# Side-chain replacements in a minibinder against a bacterial stabilization protein

The target is a bacterial stabilization protein, possibly a single domain of it. Its site comprises a strand near the N-terminus, the helix that follows and part of a second helix.

Target sequence: MKLRYTLPALADLDSILTYVAEASPRGAARVQQRIQHVIDLLLTHPEIGLRTDDPDIRRLTTTPYPFLVFYEIGNEEIIIHAIRHGARDPGGMPGSHGSI

Starting binder, 77 residues: MSKKEVNDLFKIFLELLMKYAGESSTVDVSDLIVVLFSSPKAKVKLMKKIFKENLSVFPEKERKELIKIFEEVEKED

Predicted complex (target, then binder):
């Protein structure tokens, strides 16, 4: 199972970790480790995420952090489409509801 | 190059790449994602990897400018 990021998803990840690092470098490291763990779970258990309004897109939380990983299950690959803060950037999310 | 300068460069680089390659383009960075934010050098290494894999999507002028920028960053100790 291969892992790929869309360019917006990579930009999302960079923005999140840069923002957290400004307040807490150790916090940024923890967030990065949690996101990595969640993505590792997707590579072994691709169907664990909740379905969105887009039939091709699922979402998975990074509990205890408020970030959502939006992804697609492709042919032998996982494609990360977005990583968003649940309350901060509701517009433009795959399967967006404009809230939560 | 400072951490802030590398972070700013990374944002600009991704914006240019999205402009020319399209937002739906994907990259394989799984072998580098763990180190993405560990140091400015690791982030530059990631940018150079993505740039080398996508050279043809950049207009010639911007491609040459990015080459110069990445060479200058490597000269700084």
């Amino acid at each position: 199972m291969k892992l790929r990021y869309t360019l917006p998803a990579l930009a999302d990840l960079d923005s999140i970790l840069t923002y957290v690092a400004e307040a807490s470098p150790r916090g940024a490291a923890r967030v990065q480790q949690r996101i990595q763990h969640v993505i590792d779970l997707l590579l072994t258990h691709p169907e664990i995420g909740l379905r969105t309004d887009d039939p091709d897109i699922r979402r998975l939380t990074t509990t205890p952090y408020p970030f959502l990983v939006f992804y697609e299950i492709g042919n032998e690959e996982i494609i990360i489409h977005a990583i968003r803060h649940g309350a901060r950037d509701p517009g433009g999310m795959p399967g967006s509801h404009g809230s939560i | 190059m400072s951490k802030k300068e590398v972070n700013d460069l990374f944002k600009i680089f991704l914006e240019l790449l999205m402009k020319y390659a399209g937002e739906s383009s994907t990259v394989d960075v799984s072998d580098l994602i763990v180190v993405l934010f560990s140091s400015p050098k690791a982030k530059v290494k990631l940018m150079k990897k993505i740039f080398k894999e996508n050279l043809s999507v950049f207009p010639e002028k911007e491609r040459k400018e990015l080459i110069k920028i990445f060479e200058e960053v490597e000269k700084e100790d």

All structures and binding effects below are computed estimates, plausible but unmeasured.

Initially, the binder's first helix covers target Leu7, Pro8, Leu10 and Ala11, and its short strand pairs with the target's around Tyr5. Its second helix meets target Leu13 and Leu17, while binder Lys43 forms a salt bridge with target Asp14. Each design makes replacements in the parent, the best binder so far.

## Design 1

With Leu32 to Ala, the binder's predicted hold on the target tightens. Leucine has no steady contact, whereas alanine packs on target Tyr5. The smaller side chain may let the second helix settle differently, as binder Ile33 gains target Gln32 and Ile35, although other contacts lapse. This becomes the parent.

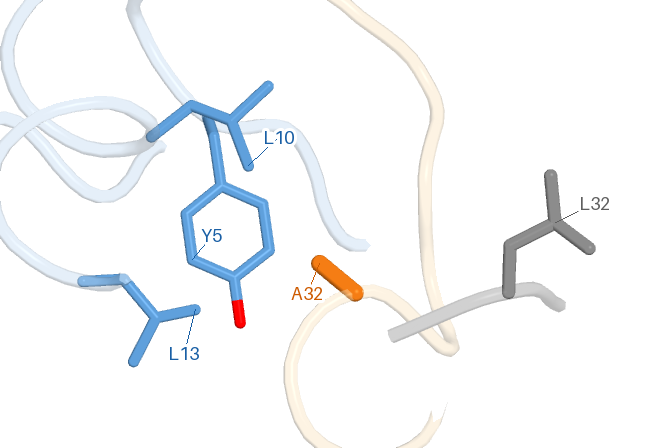
Leu32 to Ala near target Tyr5, Leu10 and Leu13, with the old side chain gray, the new orange and target residues blue. Dashes in these pictures mark polar contacts in a single prediction; the text counts only contacts that most of the models share.

## Design 2

With Ser30 to Pro, Leu36 to Val and Phe37 to Tyr, the modelled complex seems about as tightly bound. Valine keeps target Asp14 but loses Leu13, tyrosine retains phenylalanine's partners, and proline, like serine, only grazes target Leu3. The parent stays.

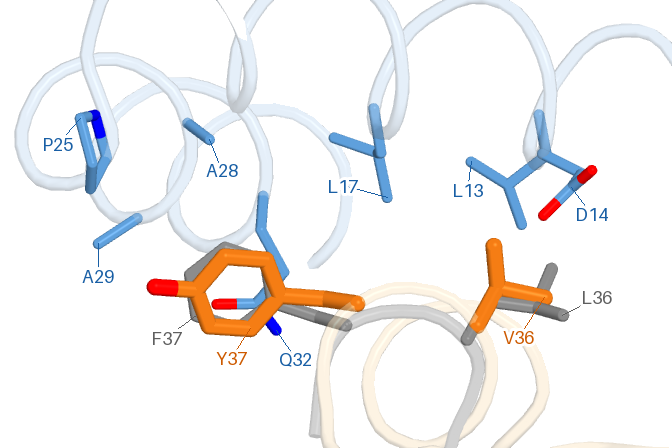
Phe37 to Tyr and Leu36 to Val near target Leu13, Asp14, Ala28 and Gln32.

## Design 3

If Leu36 to Ser and Phe37 to Ile are introduced, the target is predicted to find the binder an essentially unchanged partner. Serine gives up target Leu13 and Asp14, but isoleucine leaves phenylalanine's site to cover both, along with Leu17, which may compensate. The parent stays.

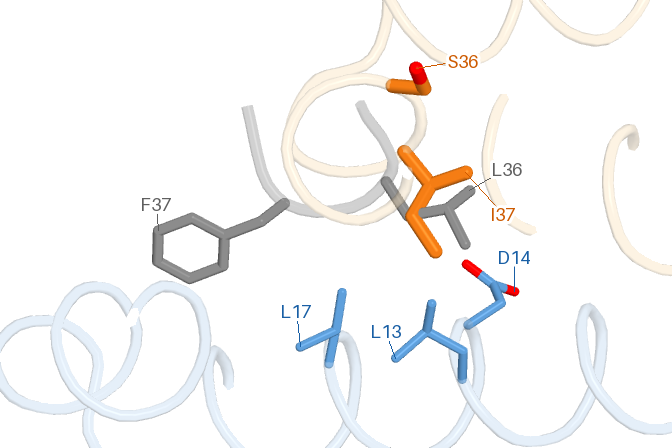
Phe37 to Ile and Leu36 to Ser near target Leu13, Asp14 and Leu17.

## Design 4

Compared with the parent, the binder carrying Asp28 to Tyr and Phe37 to Val shows a predicted gain in affinity. Tyrosine trades a salt bridge with target Lys2 for packing on Lys2 and Arg4 and a hydrogen bond to Glu77. Valine and binder Ile33 and Leu36 now reach target Leu17, plausibly burying it better. Both replacements carry forward.

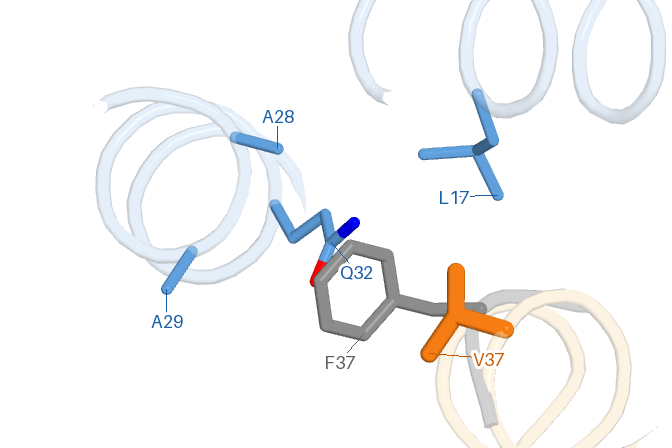
Phe37 to Val near target Leu17, Ala28, Ala29 and Gln32.

## Design 5

Val29 to Ala weakens predicted binding. Alanine in this loop packs on target Tyr5, which valine only brushes, but binder Ile33 loses target Leu17. Valine may help position the following helix, and it is retained.

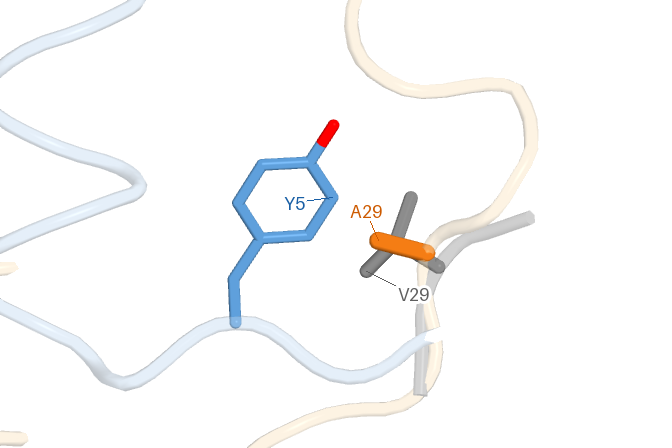
Val29 to Ala beside target Tyr5.

## Design 6

With Ser25 to Ala and Lys43 to His, the computed hold loosens. Alanine preserves the backbone hydrogen bond to target Leu7. Histidine, shorter than lysine and mostly uncharged, loses the salt bridge to target Asp14, the likelier cause. The parent stays.

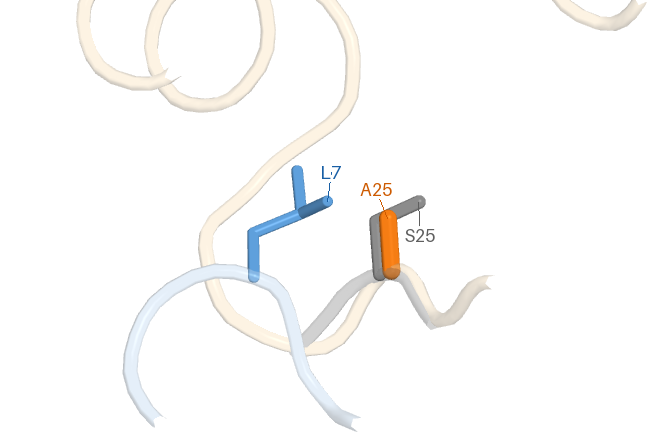
Ser25 to Ala beside target Leu7.

## Design 7

With Met18 to Ile, Tyr28 to Glu and Ile33 to Pro, the modelled complex seems more tightly bound. Isoleucine keeps target Leu7 and Pro8, and glutamate forms a salt bridge with target Arg4. Proline keeps target Leu13 and Gln36, exchanges Leu17 and Ile35 for Gln32, and may stiffen the start of the second helix. Their contributions cannot be separated, and all carry forward.

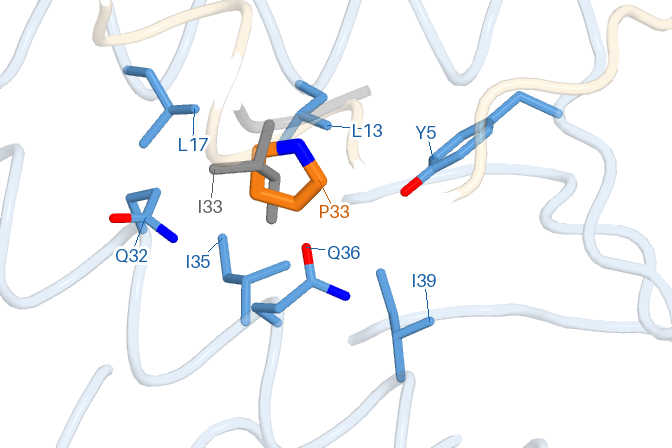
Ile33 to Pro near target Leu13, Gln32, Ile35 and Gln36.

## Design 8

If Ser25 to Glu and Leu36 to Phe are introduced, the target is expected to find the binder a looser partner. Glutamate keeps serine's contacts with target Leu7. Phenylalanine extends to target Leu10 and Leu17, but binder Phe10 loses target Leu10, suggesting that the rings compete for space. The parent stays.

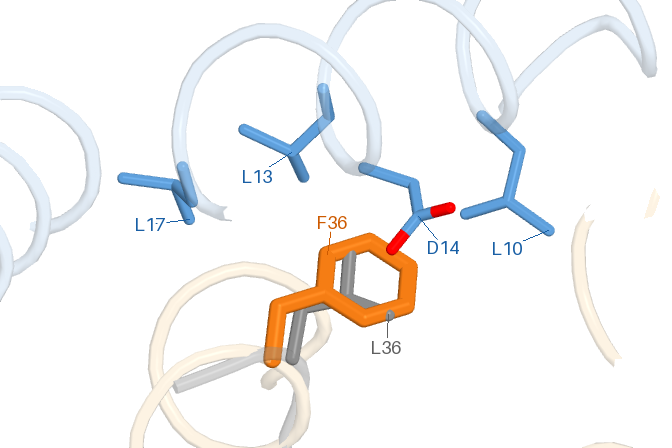
Leu36 to Phe near target Leu10, Leu13, Asp14 and Leu17.

## Design 9

Relative to the parent, the binder carrying Leu17 to Ile, Gly22 to Ser and Glu28 to His shows a large predicted loss of affinity. Isoleucine still meets target Leu7, but histidine abandons the Arg4 salt bridge for packing on target Lys2. Serine makes no steady contact and may strain a loop suited to glycine. None is kept.

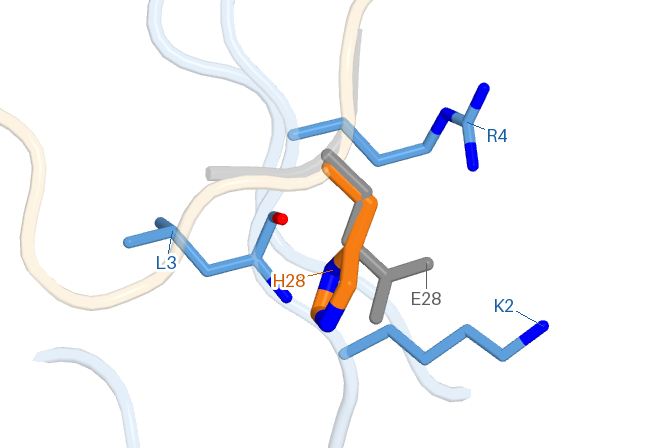
Glu28 to His near target Lys2, Leu3 and Arg4.

## Design 10

Together, Leu17 to Glu, Glu23 to Asp and Pro33 to Leu weaken predicted binding. Glutamate puts a charge against the nonpolar target Leu7, the shorter aspartate scarcely reaches target Pro8, and leucine loses target Leu13 and Gln32. Any of these could contribute, and the parent stays.

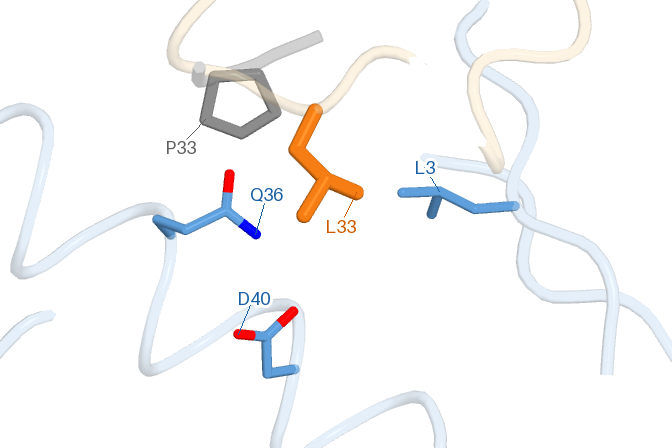
Pro33 to Leu near target Leu3, Gln36 and Asp40.

## Design 11

With Ala21 to Ser, Glu28 to Arg and Leu36 to Phe, the predicted hold loosens greatly. Serine, like alanine, skims target Leu7, and phenylalanine again spreads to target Leu10 and Leu17. Arginine removes the salt bridge and brings like charge near target Arg4, probably causing repulsion. The parent stays.

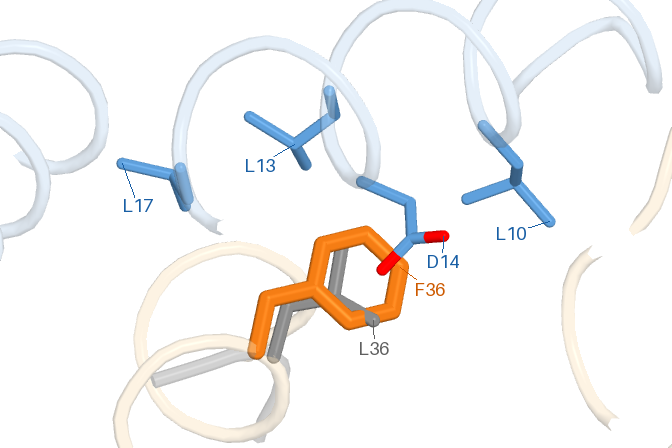
Leu36 to Phe beside target Leu10, Leu13, Asp14 and Leu17.

## Design 12

With Phe10 to Leu and Ile18 to Tyr, the modelled complex seems far more loosely bound. Leucine fails to reach target Leu10. Tyrosine keeps target Leu7 and Pro8, but its bulk may displace the adjacent loop, since binder Glu23 loses Pro8 and Ser25 loses its backbone bond to Leu7. Neither is kept.

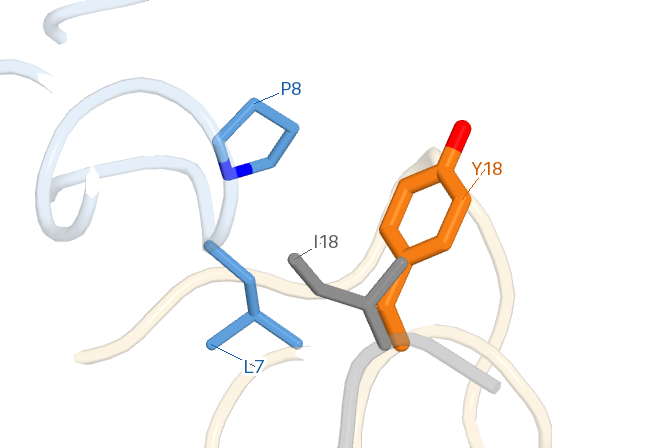
Ile18 to Tyr beside target Leu7 and Pro8.

## Design 13

If Ser25 to Tyr and Ser30 to Lys are introduced, the target is predicted to find the binder a tighter partner. Tyrosine keeps the packing and backbone bond at target Leu7, while lysine gives up a backbone bond to target Gln36. Binder Val29 gains a backbone bond with target Leu3, extending the strand pairing, but this also appears in weaker designs and cannot alone explain the result. Both replacements carry forward.

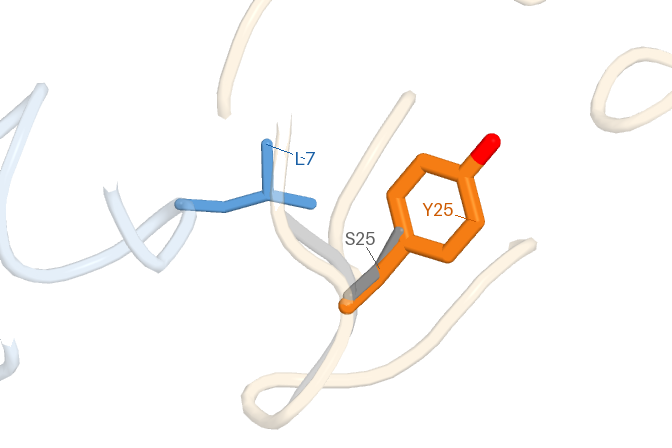
Ser25 to Tyr beside target Leu7.

## Design 14

Compared with the parent, the binder carrying Leu17 to Phe and Glu23 to Pro shows essentially no change in predicted affinity. Phenylalanine maintains nonpolar packing on target Leu7. Proline only grazes target Pro8, but binder Ile18 regains contact there, perhaps compensating. The parent stays.

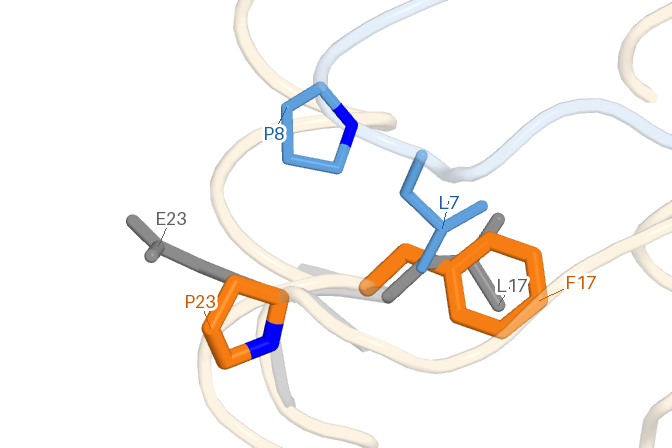
Glu23 to Pro and Leu17 to Phe near target Leu7 and Pro8.

## Design 15

Val34 to Lys has no clear effect on predicted binding. Packing on target Gln32 gives way to glancing contact with Gln32 and Gln36, suggesting a peripheral position that tolerates charge. Valine is retained.

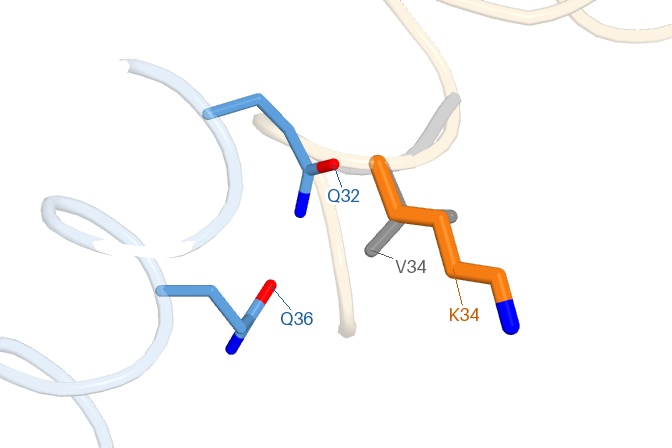
Val34 to Lys near target Gln32 and Gln36.

## Design 16

With Pro33 to Asn and Val34 to Trp, the computed hold loosens. Polar asparagine keeps target Gln36 but loses Leu13 and Gln32, and tryptophan hardly engages the target. Because position 34 tolerates lysine, the lost proline is the likelier cause. The parent stays.

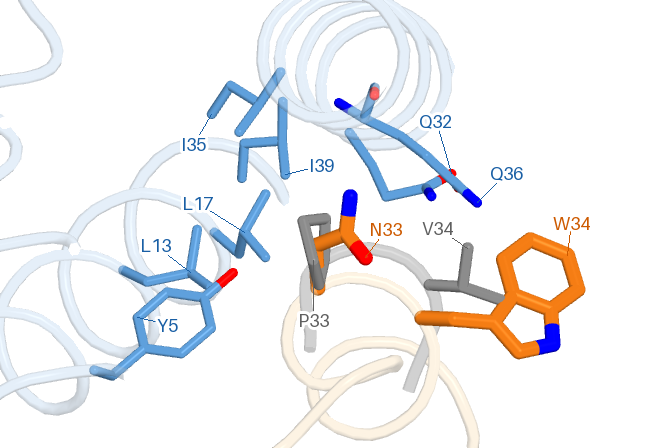
Pro33 to Asn and Val34 to Trp near target Leu13, Gln32 and Gln36.

## Design 17

With Glu23 to Ile, Tyr25 to Ile and Lys30 to Leu, the modelled complex seems far more loosely bound. The isoleucines preserve contact with target Pro8 and Leu7, while leucine has no steady partner. Binder Val27 loses target Leu7 and Val37 loses target Ala28, but these changes hardly explain so large an effect. None is kept.

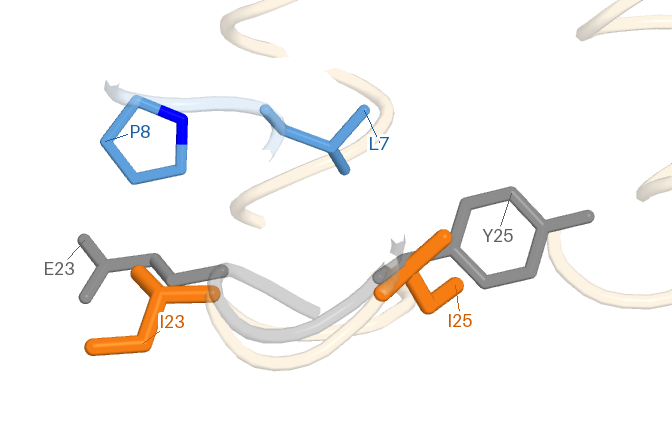
Tyr25 to Ile and Glu23 to Ile near target Leu7 and Pro8.

## Design 18

If Asp31 to Asn is introduced, the target is expected to find the binder an essentially unchanged partner. Both loop residues merely brush target Gln36, so the charge appears unimportant. The parent stays.

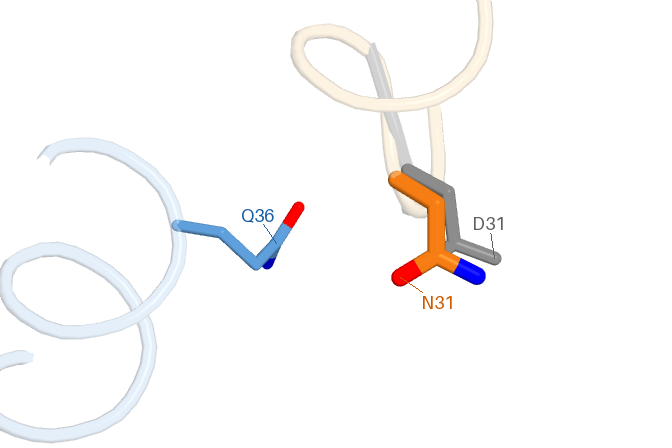
Asp31 to Asn near target Gln36.

## Design 19

Relative to the parent, the binder carrying Leu17 to Phe and Lys68 to Arg shows essentially no change in predicted affinity. Phenylalanine again substitutes for leucine on target Leu7, and neither basic residue contacts the target steadily. The parent stays.

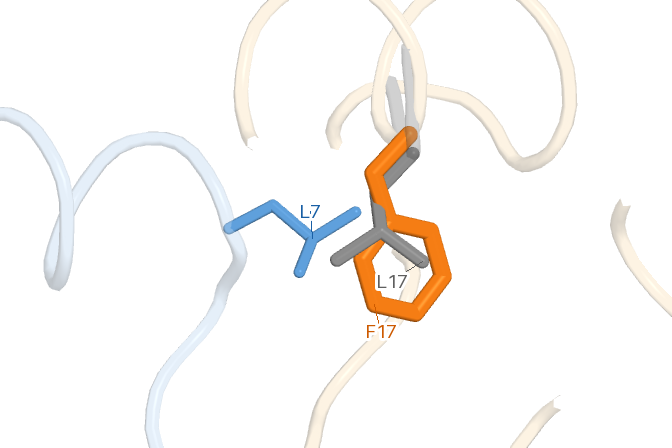
Leu17 to Phe beside target Leu7.

## Best design and target preferences

Design 13 is the best overall, with a confidently modelled interface and far stronger predicted binding than the start. Its new residues are Ile18, Tyr25, Glu28, Lys30, Ala32, Pro33 and Val37.

Final binder: MSKKEVNDLFKIFLELLIKYAGESYTVEVKDAPVVLVSSPKAKVKLMKKIFKENLSVFPEKERKELIKIFEEVEKED

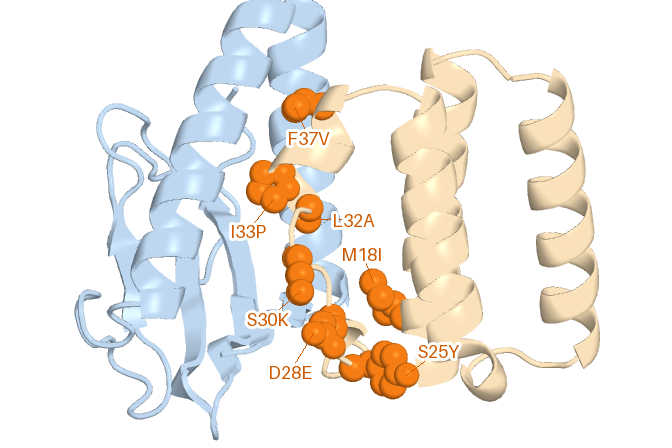
The final complex, with the target pale blue, the binder pale orange and side chains that differ from the start as orange spheres.

The predictions favor nonpolar cover of target Leu7, Leu10 and Ala11 by binder Phe10, Leu14, Ile18 and either leucine or phenylalanine at 17. Binder Tyr25, Val27 and Val29 pair through their backbones with target Leu7, Tyr5 and Leu3, while Thr26 hydrogen-bonds to target Arg4. In the binder's second helix, compact Ala32, Pro33 and Val37 suit target Tyr5, Leu13 and Leu17, respectively. Complementary charge is favored at binder Lys43, opposite target Asp14, and at Glu28, beside target Arg4, although that last salt bridge does not persist in the final model. Binder positions 31, 34 and 68 appear tolerant.

The predictions disfavor shrinking binder Val29. On the less certain evidence of combined replacements, they also argue against giving up Phe10, Pro33 or Lys43, and against charge at binder position 17, arginine or histidine at 28, and large rings at 18 or 36.